The starting design is a helical minibinder of 81 residues that lies against its target, a bacterial YqcC-like domain-containing protein, using its second, third and fourth helices. All structures and binding effects described here are predicted by computation, and none has been measured in a laboratory.

Target sequence: MSGNTRSEKDKQVLAKLAEIEAEMKRIEFWTDDPVKSEVTNFMDAPSFEWWLQCVFLPNARKAARKGEYPEKSQVGLLALRQYDYHTYVEEAQQLLMLLNQFDQLVENS

Starting design: SEEEEIEKAIDENLELLLDKSKSPEEKEKIAIKIYHLMKKLPPERQKYYVDKFYDELDNNPELDLGAKLELAMLIVAFQAQ

Structure prediction before any mutation:
């Protein structure tokens, strides 16, 4: 099946990002007053969850509002590494699925 | 030059990262080594390695799961800047 139209893709990506935020809040991975940092690299971030909240989501929303997506998106594999491969985190499994779906939406145009 | 020695070390560690005999923990340590080496490079050389890692993910059917996940980690680490 061919990919979505640009406007429909943008709406689907924004909706998925909202689902990701809501799931982070549900499982208490979200912080209302996160530590301030200028770090954008998740390796140097206070935590992976901080990076998702403070770097990934704002950047992904910006990309969706401009309709300008990277050719590839790997946050799903990164989440698999974080929440399943090295240490299984049961409560994060729904979040992992949502991040994989985000990557699929970005890469399928 | 110092840049050439850094890139030689990256290439050697990438070979180790792709070695199926390494444990998940060993691969993680190797990937962290590559991360710190890459941080020393100028942006255009960082991009060269990110592109190389994407090529491995896309075109190397022999990658084990650990190699895939650590390559994805390195890609996101240098593209999220």
């Amino acid at each position: 099946m061919s990919g979505n139209t640009r406007s429909e893709k943008d709406k689907q990506v924004l909706a998925k990002l909202a689902e990701i935020e809501a799931e982070m809040k549900r499982i208490e991975f979200w912080t209302d007053d996160p530590v301030k940092s200028e770090v954008t690299n998740f390796m140097d971030a206070p935590s992976f969850e901080w990076w998702l909240q403070c770097v990934f989501l704002p950047n992904a929303r910006k990309a969706a509002r401009k309709g300008e997506y990277p050719e590839k998106s790997q946050v799903g594999l990164l989440a698999l590494r974080q929440y399943d491969y090295h240490t299984y985190v049961e409560e994060a499994q729904q979040l992992l699925m949502l991040l994989n779906q985000f990557d699929q939406l970005v890469e399928n145009s | 030059s110092e840049e050439e020695e850094i890139e030689k070390a990256i290439d050697e560690n990438l070979e180790l990262l792709l070695d199926k005999s390494k444990s998940p923990e060993e691969k993680e340590k190797i990937a962290i080594k590559i991360y710190h080496l890459m941080k020393k490079l100028p942006p255009e050389r960082q991009k060269y390695y990110v592109d190389k890692f994407y090529d491995e993910l896309d075109n190397n059917p022999e990658l084990d799961l650990g190699a895939k996940l650590e390559l994805a980690m390195l890609i996101v680490a240098f593209q999220a800047q």

Helix 4 forms the middle of the interface. Its L69, A72, M73 and V76 cover a largely nonpolar surface that includes target F42, M43, W51, L77, L78 and L80. Binder E28 and E70 both form salt bridges with target R81. From helix 2, binder Y35 hydrogen bonds to target N41 and D44, while from helix 3, binder Y54 and D58 meet target K72. Each candidate is made from the best design so far, the incumbent, and compared with it. Edits always refer to the binder.

The first candidate carries D58W in helix 3, and the modelled interaction gets weaker. The aspartate forms a salt bridge with target K72, whereas tryptophan only grazes that lysine. The edit seems to give up a charge pair without gaining useful packing, and it is dropped.

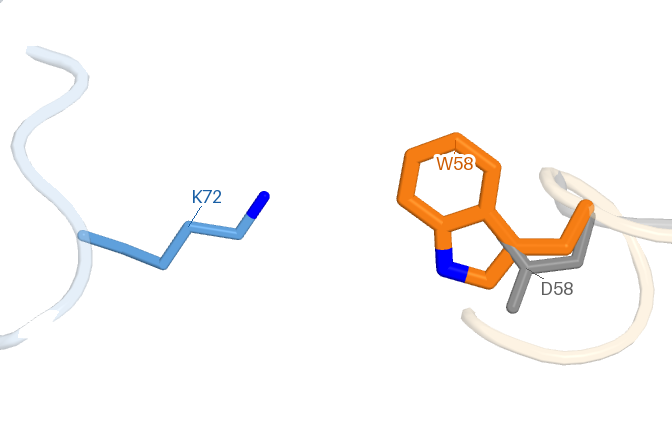
D58W beside target K72, with the old binder laid onto the new pose and, as in all close-ups, the old side chain gray, the new one orange and target residues blue. The close-ups each come from a single predicted structure, whose polar contacts are dashed; the text counts only contacts that most of the models share.

Combining P24W with V76L also weakens the modelled interaction. In helix 2, tryptophan keeps the proline's contact with target Y85 and adds target H86. In helix 4, valine rests against target F42, W51, Q74 and L78, but leucine loses both aromatic partners. A longer side chain need not fill a site better, although either edit could be responsible here.

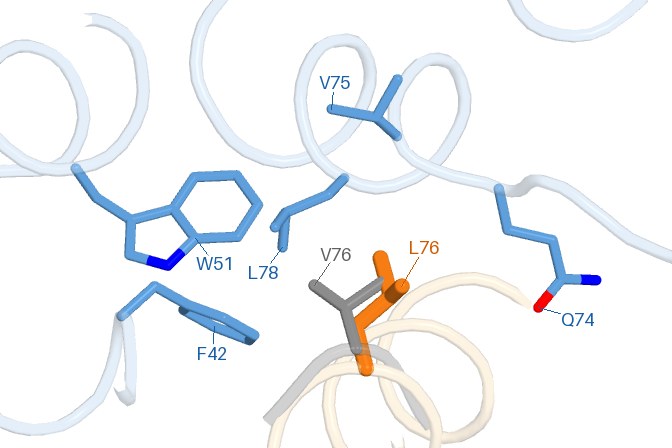
V76L with target F42, W51, Q74, V75 and L78.

With E70Q alone, the modelled interaction is weaker. This helix 4 glutamate lies along target R81, pairs with its charge and hydrogen bonds to target H86. Glutamine has nearly the same shape but no charge, and makes only a hydrogen bond to the arginine. Binder E28 picks up a hydrogen bond to target H86, apparently too little to compensate.

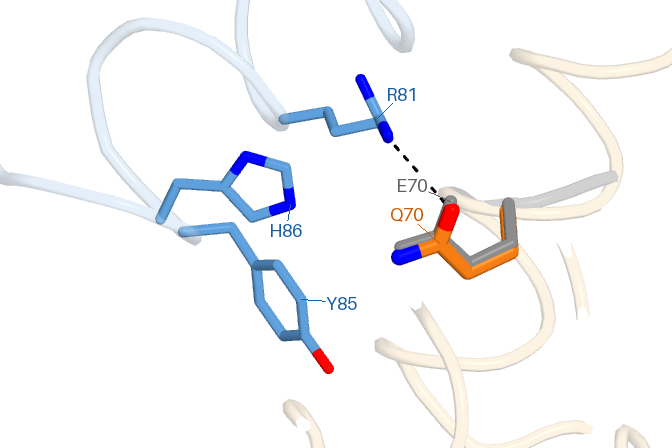
E70Q with target R81, Y85 and H86.

The next candidate joins E28D to A77V and gives a weaker modelled interaction. The shorter acid at position 28 still pairs with target R81 and touches target H86. At position 77 in helix 4, valine adds contact with target M43, but the alanine's backbone hydrogen bond to target N41 disappears, and binder V76 parts from target F42. These losses point toward the valine without isolating it.

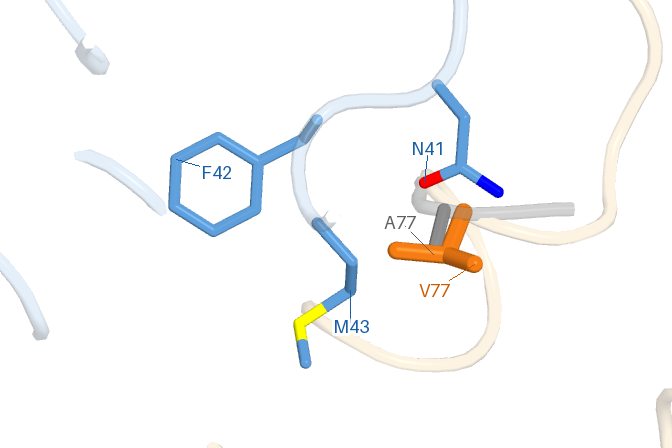
A77V beside target N41, F42 and M43.

P24A and M73L together make the modelled interaction weaker. Alanine touches target Y85 as proline does. The flexible methionine in helix 4 spans target F42, M43, L78 and R81, while the shorter, branched leucine misses L78. The salt bridge from binder K39 to target D44 also goes, so the cost may be spread across the interface.

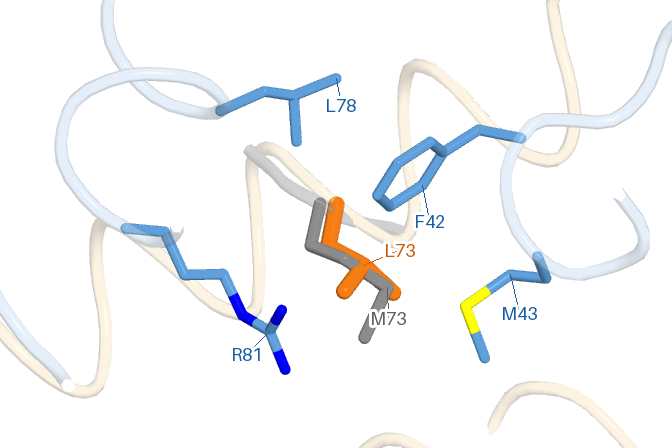
M73L among target F42, M43, L78 and R81.

When P24M is paired with Y54H, the modelled interaction stays about the same. Methionine extends the proline's contact with target Y85 to the neighboring H86. In helix 3, the smaller histidine ring keeps the tyrosine's contact with target K72 but loses target Q74. The gain and loss may cancel, or both may matter little. The starting design remains the incumbent.

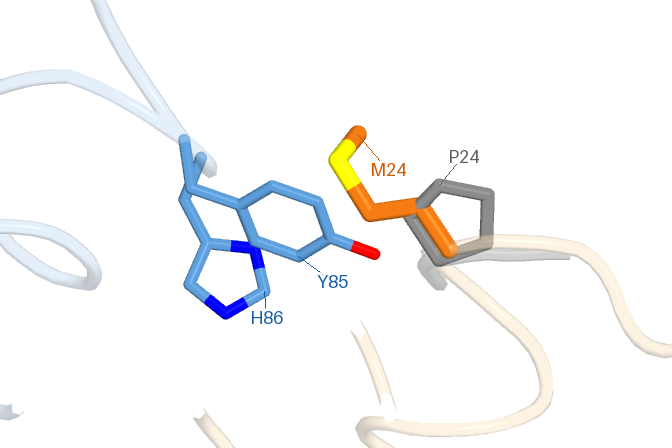
P24M beside target Y85 and H86.

G66H and L69F, both in helix 4, leave the modelled interaction far weaker. In the incumbent, G66 just brushes target Y85, and L69 sits among target L77, L80, R81 and Y85. The candidate cannot be placed reliably on the target, so its contacts are unknown. Crowding is plausible, since both edits introduce rings near the same tyrosine.

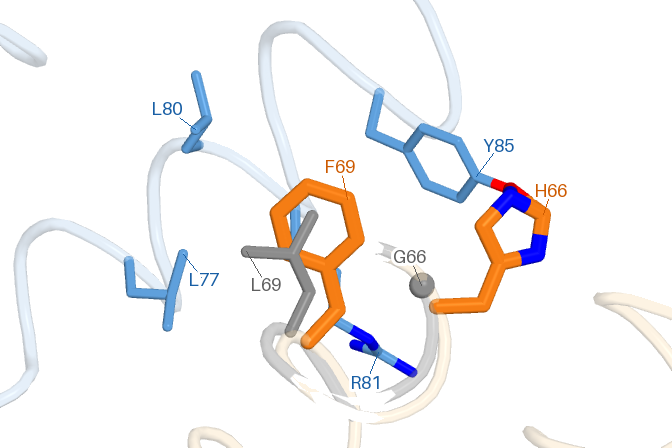
L69F and G66H with target L77, L80, R81 and Y85.

L69F returns with I32L, and the modelled interaction gets weaker. In helix 2, either side chain at position 32 only skims target M43. Phenylalanine at 69 keeps the leucine's partners, but the adjacent binder E70 loses its packing against target R81 and its hydrogen bond to target H86. This suggests that a large ring can keep its own contacts while disturbing a neighbor's, though I32L may contribute.

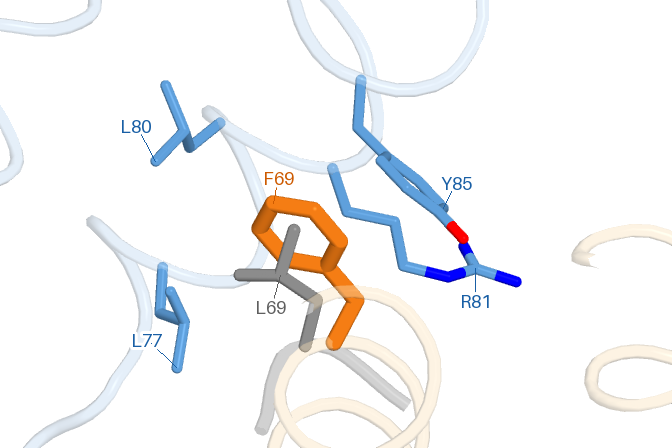
L69F among target L77, L80, R81 and Y85.

For the candidate with Y35H and L65A, the modelled interaction is much weaker. The original tyrosine hydrogen bonds to target N41 and D44 and lies against target N41 and M43, while the leucine in helix 4 leans on target Y85. No dependable bound arrangement emerges after the edits. Shortening both side chains may remove support at separate places, but their shares are unknown.

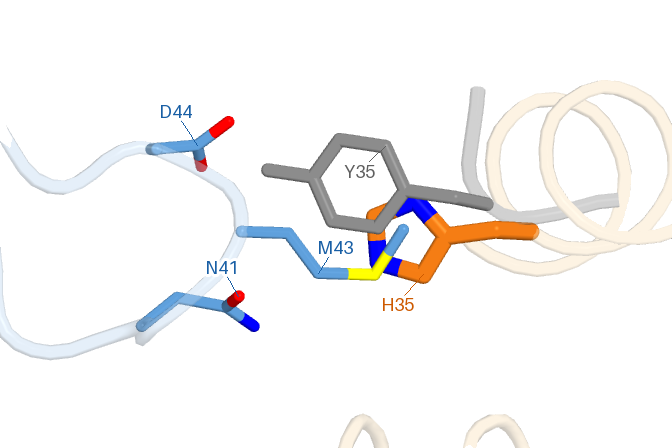
Y35H with target N41, M43 and D44.

The single edit A77N makes the modelled interaction stronger. Alanine offers a backbone hydrogen bond to target N41 and a contact with target F42. Asparagine hydrogen bonds to target N41 and to the backbone of target F42 and M43, and nestles against all of them. Its small amide appears well matched to these polar groups, enough to outweigh binder V76 losing contact with target F42. This candidate becomes the incumbent.

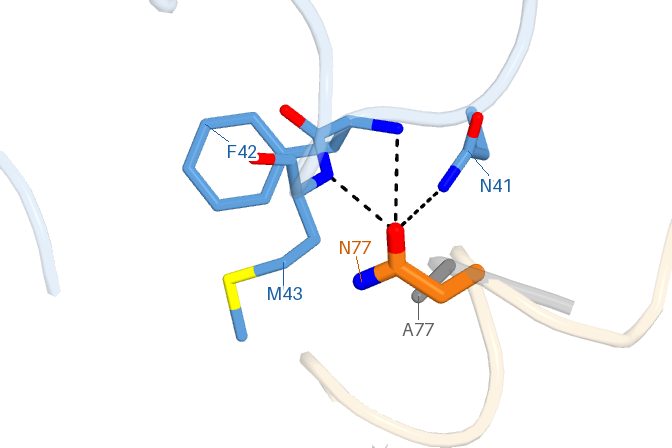
A77N beside target N41, F42 and M43.

On that background, E28G with E70D weakens the modelled interaction. Glycine gives up the salt bridge to target R81 and the contact with target H86. Aspartate at 70 still pairs with the arginine, but no longer lies along it or hydrogen bonds to the histidine. Binder N77 also loses its hydrogen bond to target N41. The remaining short acid seems a poor substitute for the glutamates, and neither edit is kept.

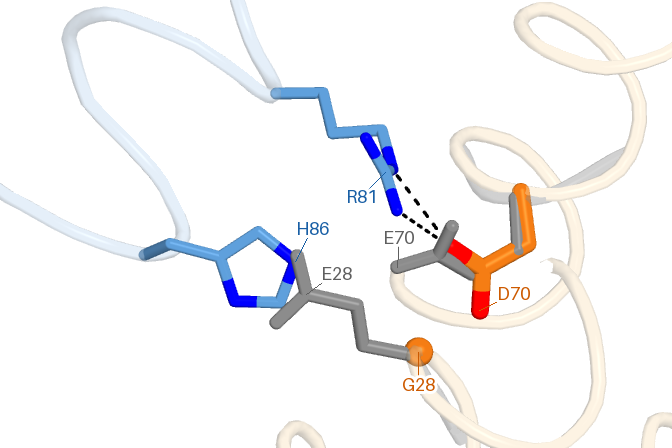
E70D and E28G with target R81 and H86.

With L57M and L69A, the modelled interaction gets stronger. Leucine at 57, in helix 3, scarcely reaches target Q74, and methionine adds only a similarly faint contact with target L77. Alanine at 69 keeps target R81 but leaves target L77, L80 and Y85, while binder L65 shifts from target Y85 to L80. Given the phenylalanine candidates, less bulk at 69 may let the helix settle better, but no candidate tests that position alone. Both edits join A77N in the incumbent.

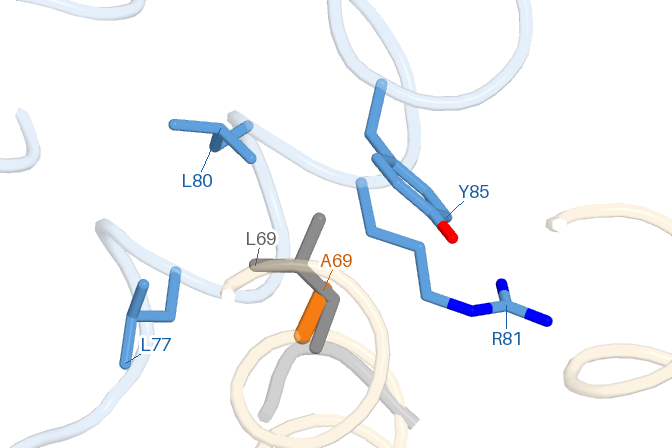
L69A among target L77, L80, R81 and Y85.

N77F yields a far weaker modelled interaction, and the asparagine stays. There is no trustworthy placement of this candidate to inspect, but a phenyl ring cannot reproduce the amide's hydrogen bonds to target N41 and the backbone of target F42 and M43. Together with the valine candidate, this suggests that added nonpolar bulk suits the site poorly, despite its nonpolar neighbors.

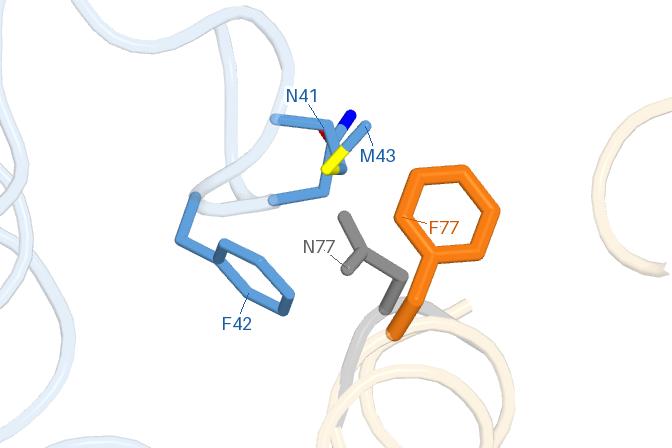
N77F with target N41, F42 and M43.

D58E and L74V come next, and together they strengthen the modelled interaction. Glutamate preserves the aspartate's salt bridge to target K72 with a longer reach, and neither residue at 74 in helix 4 has a persistent target contact. Binder V76 regains target F42, but binder Y35 and K39 lose their polar links to target D44, and binder M73 leaves target L78. The contacts do not clearly explain the gain. Both edits are carried forward.

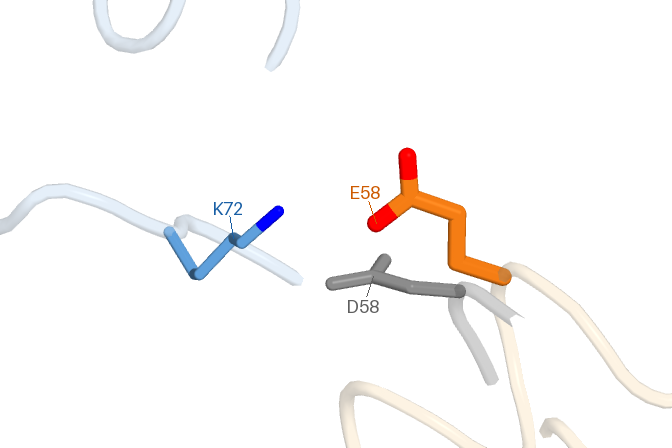
D58E beside target K72.

After K27F and E70D, the modelled interaction is much weaker, so the incumbent stands. Position 27 in helix 2 hardly meets target Y85 as either lysine or phenylalanine. Aspartate at 70 again keeps the salt bridge to target R81 while losing the packing against it and the hydrogen bond to target H86. Length as well as charge seems to matter there, although the contacts do not account for so large a drop and K27F may share in it.

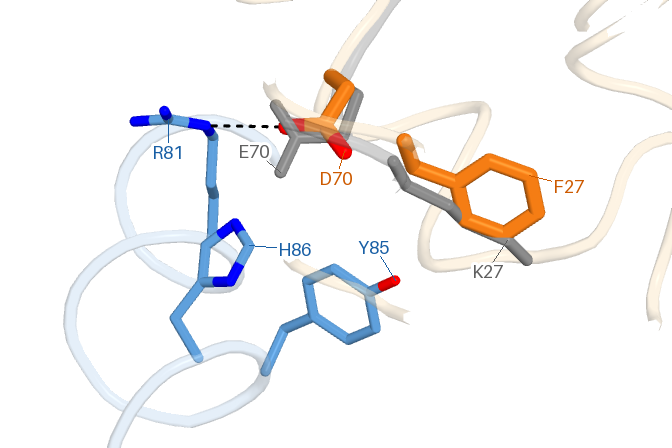
E70D and K27F with target R81, Y85 and H86.

M73A combined with V76E leaves the modelled interaction essentially unchanged. Alanine keeps the methionine's contacts with target F42 and R81 but loses target M43. Glutamate lies against target F42, W51 and L78 as valine does, presumably through the nonpolar stem of its side chain. Elsewhere, binder Y35 touches and hydrogen bonds to target D44, binder A72 reaches target Q74, and binder N77 loses its hydrogen bond to target N41. These shifts may offset one another, and the edits are not adopted.

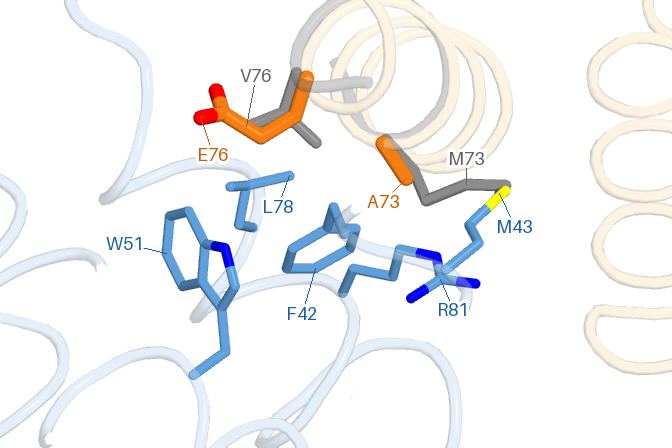
M73A and V76E among target F42, M43, W51, L78 and R81.

The best design overall therefore carries L57M, D58E, L69A, L74V and A77N. Its modelled interaction is far stronger than that of the starting design, and its interface is predicted with confidence.

Final design: SEEEEIEKAIDENLELLLDKSKSPEEKEKIAIKIYHLMKKLPPERQKYYVDKFYDEMENNPELDLGAKAELAMVIVNFQAQ

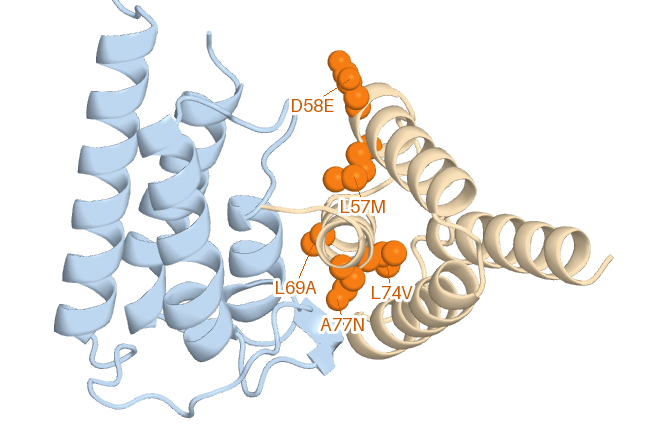
The whole final complex, with the target pale blue, the binder pale orange and the side chains that differ from the start as orange spheres.

Against this target, the predictions favor a helix 4 that combines modest nonpolar packing with well-placed polar groups. The clearest preferences, each supported by a single edit, are asparagine at binder position 77, bonding to target N41 and the backbone of target F42 and M43; glutamate at 70, reaching target R81 and H86; and an acid at 58, facing target K72. The best design also retains binder E28 against target R81, Y35 against target N41 and M43, and L65 against target L80, although these positions are tested only in paired edits.

Paired edits likewise favor a small residue at binder position 69. Binder M73 and V76 cover the patch around target F42, yet alanine and glutamate together do about as well, so that patch does not appear to demand strictly nonpolar partners. The predictions disfavor nonpolar bulk at 77, removal of the charge at 58 or 70, and candidates that shorten the acid at 70, put leucine at 73 or 76, or bring rings to 66 and 69.